Substitutions in a minibinder against a bacterial WLM domain-containing protein

The starting design is a 64-residue minibinder: MKKLSFPFFQEILKKFGIDPQEALENFASNIDYNKRTYTKEERKELAELYREMGFEEIAKALEE

Its target is a bacterial WLM domain-containing protein, or possibly one domain of it: MPYSRRRFSRSDERAYARSNAITAIRVLPSAVLRTRVAAVAAALATEDRRRVELASQQVLDEFCQLLRVAPLRVEVCGKRPTNHYGELHGLYTPANGTATRDRVQVWMRTARRLQVVAFKTFLRTLLHELCHHLDYEYLKLECSFHTEGFYRRESSLVYTALPRTTERRVREPLAGGALRVARSIPGLEQSP

Folding the sequences together gives this model.
Amino acid sequence: MPYSRRRFSRSDERAYARSNAITAIRVLPSAVLRTRVAAVAAALATEDRRRVELASQQVLDEFCQLLRVAPLRVEVCGKRPTNHYGELHGLYTPANGTATRDRVQVWMRTARRLQVVAFKTFLRTLLHELCHHLDYEYLKLECSFHTEGFYRRESSLVYTALPRTTERRVREPLAGGALRVARSIPGLEQSP
Amino acid sequence: MKKLSFPFFQEILKKFGIDPQEALENFASNIDYNKRTYTKEERKELAELYREMGFEEIAKALEE
């Protein structure tokens, strides 16, 4: 207790438990979604903030349309803010009395060298902030906590959006089940 | 803006397994959504990106 700044309310406990129980958001891949994600990769390669912003907006609009939730506004920013503990990669801000839509901010350049971040890092950050929106608008949670379920849902969206890698072809087909799956995949993903 | 070659963009599309005709048909079916959702200027900016990616017909659909 001396390390906690506040105790969870009963509604906090319910939101936390519900969040942990839901480990995926099922979205069927489509040519629209894949094309829009490819456009984010292309835009990042051009290093043009506005292109990245518009392509990112299209990706999140497609997810929101497929999940039948209210759209959110995407802002892509340049240099990541820093503090003593690190860099800020993204920020979700729920709608309030002056803003009519939820907002996601994602930074596309490192703080020190202003280098454009890798596509997979950018995509994961973008979809991380989308998961906060989905916690409220899709799952109807009272609070959006960083639960294990939250991160599993984030990964399920990244998997849906990210292109399949060549290591899928070296992975043994389903002989022996989960042990072979765990043995063959995690270290071989590539950035575009 | 960094200028990149057309083969570079084609490599990206190949990694994503994108069938150009299927992509076009899906964008064409969303013409009304794009007009309601994005301004004319935004669609023009997106069209420039898609044109560089080799998606001329998608770019034209965005500009309509």
């Amino acid at each position: 207790m001396p390390y906690s700044r506040r105790r969870f309310s009963r509604s906090d406990e319910r939101a936390y438990a519900r969040s942990n129980a839901i480990t995926a958001i099922r979205v069927l891949p489509s040519a629209v979604l894949r094309t829009r994600v490819a456009a984010v990769a292309a835009a990042l390669a051009t290093e043009d903030r506005r292109r990245v912003e518009l392509a990112s907006q299209q990706v999140l609009d497609e997810f929101c349309q497929l999940l039948r939730v209210a759209p959110l506004r995407v802002e892509v920013c340049g240099k990541r803010p820093t503090n003593h503990y690190g860099e800020l990669h993204g920020l979700y801000t729920p709608a309030n009395g002056t803003a009519t839509r939820d907002r996601v901010q994602v930074w596309m350049r490192t703080a020190r060298r202003l280098q454009v971040v890798a596509f997979k890092t950018f995509l994961r950050t973008l979809l991380h902030e989308l998961c906060h929106h989905l916690d409220y608008e899709y799952l109807k949670l009272e609070c959006s906590f960083h639960t294990e379920g939250f991160y599993r849902r984030e990964s399920s969206l990244v998997y849906t959006a990210l292109p399949r890698t060549t290591e899928r072809r070296v992975r043994e087909p389903l002989a022996g089940g989960a042990l072979r799956v765990a043995r063959s995949i995690p270290g071989l993903e590539q950035s575009p | 803006m960094k200028k990149l070659s057309f083969p570079f963009f084609q490599e990206i599309l190949k990694k994503f397994g994108i069938d150009p005709q299927e992509a076009l048909e899906n964008f064409a079916s969303n013409i009304d959504y794009n007009k309601r959702t994005y301004t004319k200027e935004e669609r023009k900016e997106l069209a420039e990106l898609y044109r560089e990616m080799g998606f001329e017909e998608i770019a034209k659909a965005l500009e309509e």

All structures here are computed rather than measured, as is every verdict on binding. Three binder helices gather around an alanine-rich helical stretch of the target, from Ala31 to Thr46, and cover it largely with hydrophobic side chains. The third helix also forms salt bridges with target Arg50 and Arg51, while the binder's N-terminal loop lies against target Thr46 and Glu47. Each candidate is made from the parent sequence, the best design so far, and all substitutions are in the binder.

1. Lys15Arg with Glu45Phe is predicted to diminish binding sharply. In the parent, Lys15 in helix 1 only grazes target Pro163, while Glu45 in helix 3 pairs with target Arg50 and rests against Leu54. The candidate cannot be placed reliably, so its contacts are unknown. Phenylalanine cannot keep the salt bridge, which may be part of the cost.

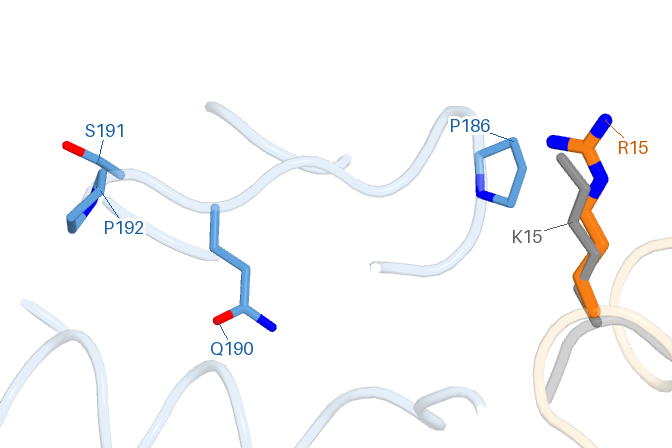
Lys15Arg is shown with target Pro186, Gln190, Ser191 and Pro192, the old side chain gray, the new one orange and target residues blue. In every panel, a dashed line is a polar contact in that particular model; only those that persist from model to model count as bonds in the text.

2. Phe27Arg gives a much poorer predicted binder. The helix 2 ring lies against target Thr35, and with arginine no dependable binding arrangement emerges. A flexible, charged side chain is probably a poor replacement for this nonpolar cover.

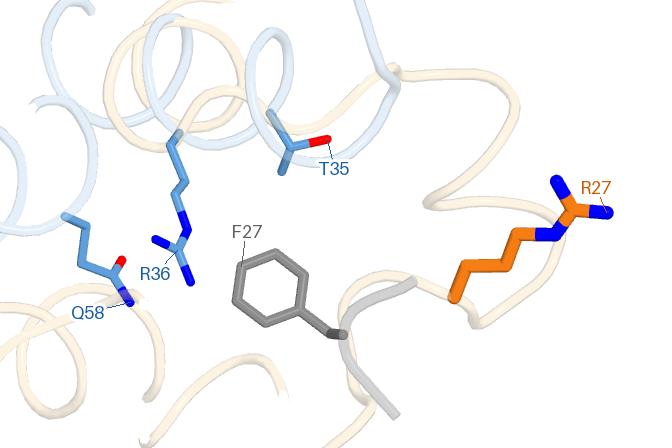
Phe27Arg is overlaid on the parent's pose beside target Thr35, Arg36 and Gln58.

3. Ile18Leu with Asn30Phe is predicted to diminish binding greatly. Loop residue Ile18 meets target Thr35, and Asn30 in helix 2 brushes target Val32 and Gln65. The new placement is uncertain. Altered branching at position 18 or added bulk at position 30 could spoil the fit, but the two are not separated.

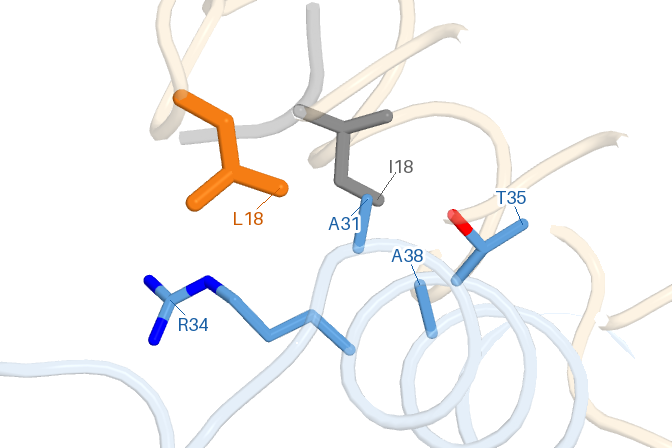
Ile18Leu is overlaid on the parent's pose with target Ala31, Arg34, Thr35 and Ala38.

4. Ile12Arg with Glu48Leu makes a far poorer predicted binder. Ile12 in helix 1 covers target Ala41 and Ala42, whereas Glu48 in helix 3 hardly reaches target Arg51. No trustworthy complex results. Alanines offer nothing to compensate a buried charge, so the arginine is the likelier cause, though it is not tested alone.

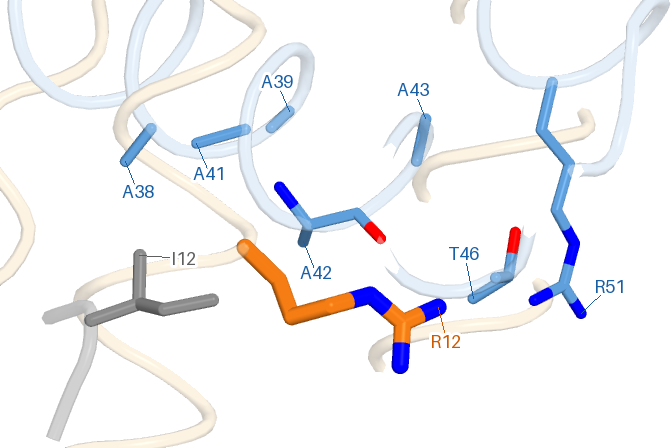
Ile12Arg is superimposed on the parent's pose near target Ala38, Ala41 and Ala42.

5. Phe9His with Ala23Pro is predicted to diminish binding. Phe9 in helix 1 originally sits against target Ala42 and Thr46, and Ala23 in helix 2 skims target Ala31 and Thr35. The binder now sits elsewhere, with His9 against target Tyr85 and Pro23 against target His146 and Gly187. A more polar ring, a helix-disrupting proline or both may disfavor the original site.

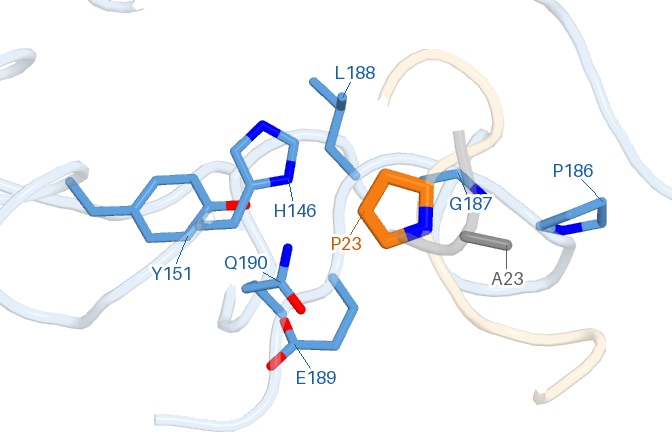
Ala23Pro appears near target His146, Tyr151 and Gly187, with the old binder laid onto the new pose.

6. Phe16Lys with Leu49Met yields a much poorer predicted binder. Phe16 in helix 1 nestles among target Val37, Ala38, Ala41, Phe119 and Pro163, while Leu49 in helix 3 contacts target Ala39, Ala42, Ala43 and Arg51. The candidate finds no convincing position. Lysine seems ill suited to the hydrophobic patch, although methionine may also contribute.

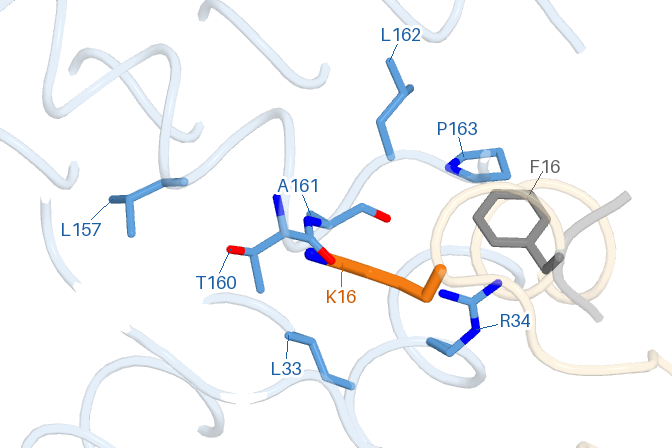
Phe16Lys is overlaid on the parent's pose with target Leu33, Arg34, Leu162 and Pro163.

7. Met53Ala is predicted to diminish binding severely. Met53 reaches from helix 3 to target Ala38, Ala39 and Ala42, and shortening it leaves the complex ill defined. Because these target side chains are so small, the binder probably has to supply the volume between the helices.

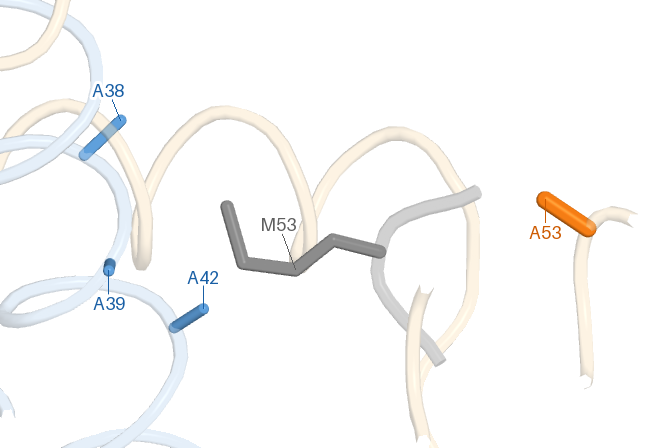
Met53Ala is superimposed on the parent's pose opposite target Ala38, Ala39 and Ala42.

8. Glu45Leu gives a poorer predicted binder. Leucine could in principle keep the contact with target Leu54, but it cannot pair with Arg50, and the binder's placement becomes doubtful. Together with candidate 1, this suggests that position 45 benefits more from a negative charge than from hydrophobic surface.

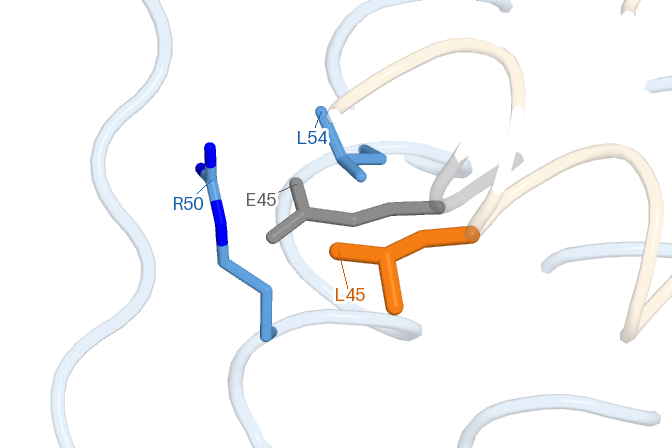
Glu45Leu is shown with target Arg50 and Leu54.

9. Tyr38Gln with Glu48Trp is predicted to diminish binding steeply. Loop residue Tyr38 leans on target Gln58 and hydrogen-bonds to Asp61, while Glu48 has only a glancing contact with target Arg51. The new contacts cannot be established. Glutamine may lack the ring's reach and surface, but position 48 also changes in unsuccessful candidate 4, so its role remains open.

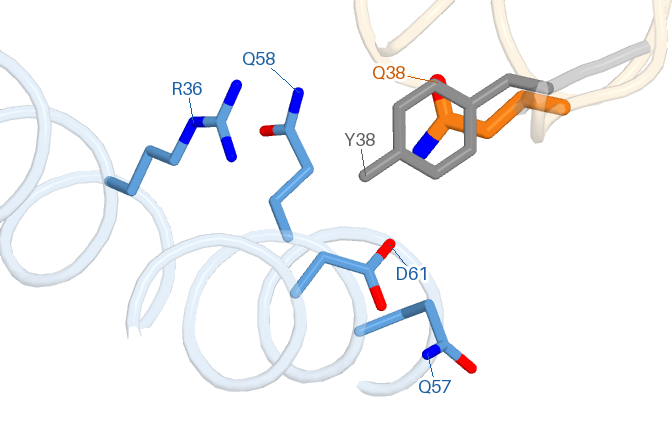
Tyr38Gln is shown with target Arg36, Gln57, Gln58 and Asp61.

10. Phe9Arg with Leu49Tyr produces a far poorer predicted binder. Both original side chains touch target Ala42 on the alanine-rich face, and the candidate has no reliable docking arrangement. A charge at position 9 or a larger, polar-tipped ring at position 49 could each disturb this close fit.

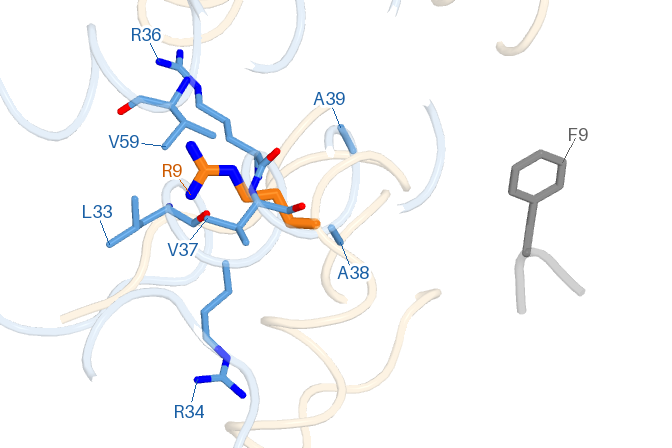
Phe9Arg is overlaid on the parent's pose near target Val37, Ala38 and Ala39.

11. Phe9Arg with Tyr33Leu is predicted to diminish binding heavily. Besides the ring over target Ala42, this removes the helix 2 ring that lies against target Gln65, and the placement is again unresolved. Two large losses sharing Arg9 cast suspicion on it, though neither isolates it.

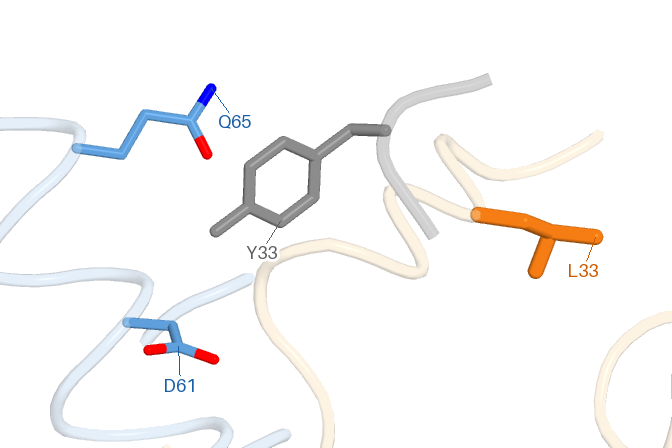
Tyr33Leu is superimposed on the parent's pose beside target Asp61 and Gln65.

12. Glu52Arg makes a much poorer predicted binder. Glu52 in helix 3 forms a salt bridge with target Arg51, and reversing its charge leaves no credible complex, plausibly because attraction becomes repulsion. The starting design remains the parent sequence.

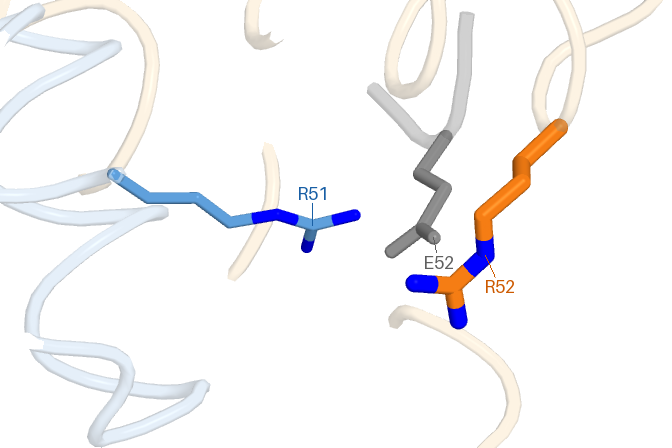
Glu52Arg is overlaid on the parent's pose next to target Arg51.

13. Gln21Lys with Ile31Val is predicted to boost binding, and the candidate becomes the parent sequence. Neither helix 2 position contacts the target consistently, before or after, and binder Tyr50 loses its hydrogen bond to target Gln58. The contacts do not explain the gain, and neither substitution can be credited alone.

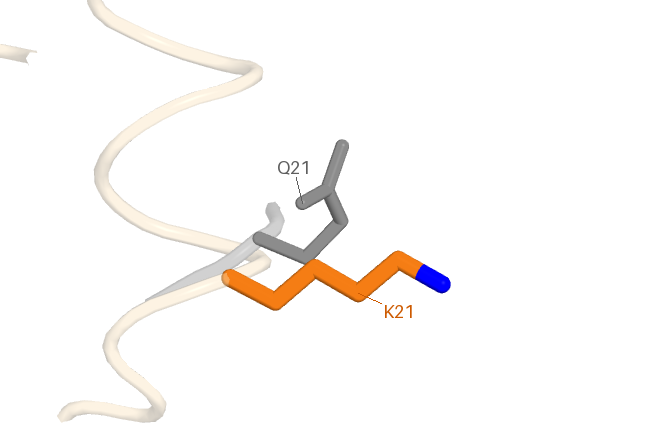
Gln21Lys is shown with no target residue near enough to draw.

14. Phe9Tyr with Asn30Ser gives a better predicted binder, and both are carried forward. The binder shifts: where Phe9 met target Ala42 and Thr46, Tyr9 lies over Ala38 and Ala39 and hydrogen-bonds to the backbone of Thr35. Position 30 trades light contact with target Val32 and Arg36 for light contact with Arg36 and Gln58. Binder Lys2 moves its backbone hydrogen bond from target Thr46 to Ala45, and binder Met1 moves from target Asp48 and Arg51 to Glu47. The new seating may underlie the gain, but this candidate alone cannot say which substitution helps.

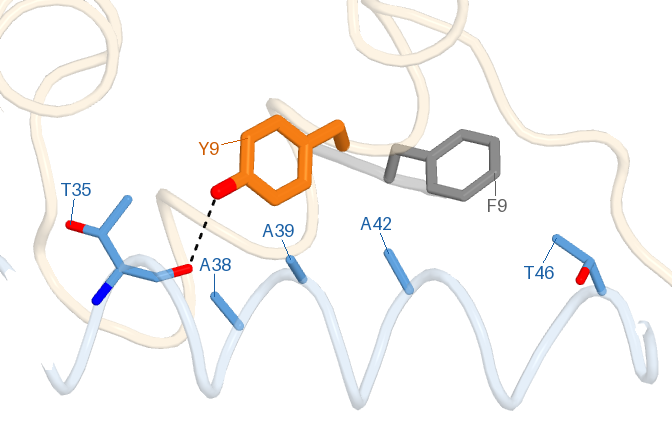
Phe9Tyr is shown with target Thr35, Ala38, Ala39, Ala42 and Thr46.

15. Lys3Arg with Glu22Asp is predicted to diminish binding sharply, so the parent sequence stands. Lys3 in the N-terminal loop and Glu22 in helix 2 only graze target Thr46 and Ala31, respectively, and neither replacement holds a contact. Binder Lys2 returns its backbone hydrogen bond to target Thr46, and binder Met1 returns to target Asp48. This slip may matter, but it hardly explains so large a loss from two charge-preserving changes.

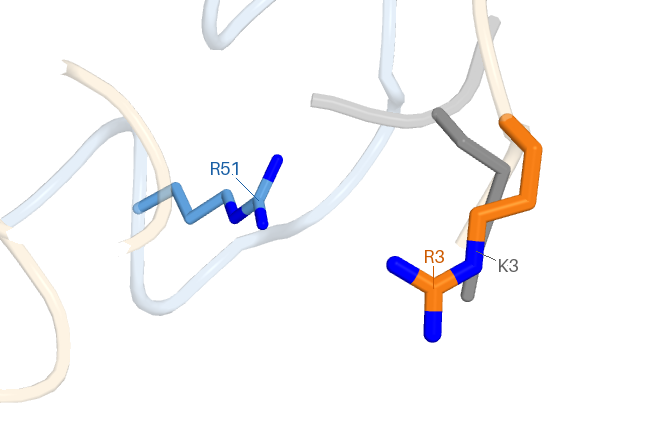
Lys3Arg is shown with target Arg51.

16. Tyr9Phe is predicted to boost binding and is kept. The hydrogen bond to target Thr35 disappears, but the ring stays over Ala38 and Ala39 and also reaches Ala42, while binder Leu4 gains contact with target Thr46. A fully nonpolar ring seems to suit these alanines better. This candidate differs from candidate 13 only by Asn30Ser, which shows that the serine is favorable in the predictions, although its faint contacts do not reveal why.

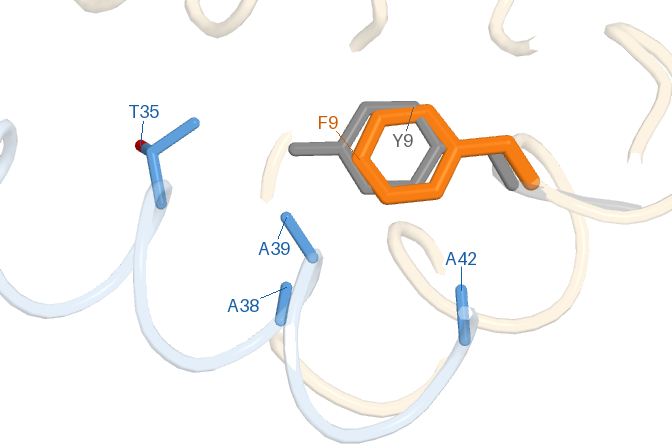
Tyr9Phe is shown with target Thr35, Ala38, Ala39 and Ala42.

The best design is candidate 16, a far better predicted binder than the start, with a confidently modelled interface. It carries Gln21Lys, Asn30Ser and Ile31Val: MKKLSFPFFQEILKKFGIDPKEALENFASSVDYNKRTYTKEERKELAELYREMGFEEIAKALEE

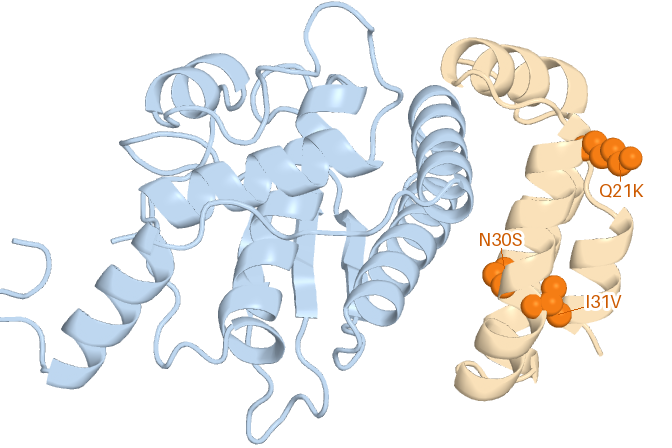
The final complex shows the target in pale blue, the binder in pale orange and side chains that differ from the start as orange spheres.

Against this target, the predictions favor substantial nonpolar side chains over the helical face from Thr35 to Ala45. Binder Phe8, Phe9, Ile12, Ile18, Phe27 and Met53 provide that cover, and Phe16 extends it to target Phe119 and Pro163. Alongside, they favor acidic residues at binder positions 45 and 52, facing target Arg50 and Arg51. Single substitutions support Phe9, Phe27, Glu45, Glu52 and Met53 most directly. The final model also places binder Leu46 and Leu49 against target Leu54 and Ala55, and binder Tyr33 and Tyr38 near target Asp61.

The changes to avoid are adding charge or removing bulk over the alanines, and giving up either salt bridge. An extra hydrogen bond need not help, as Tyr9 shows. The retained gains lie at or beyond the edge of the interface, with a small serine at binder position 30 and the Lys21 and Val31 pair, while the main contact residues stay unchanged.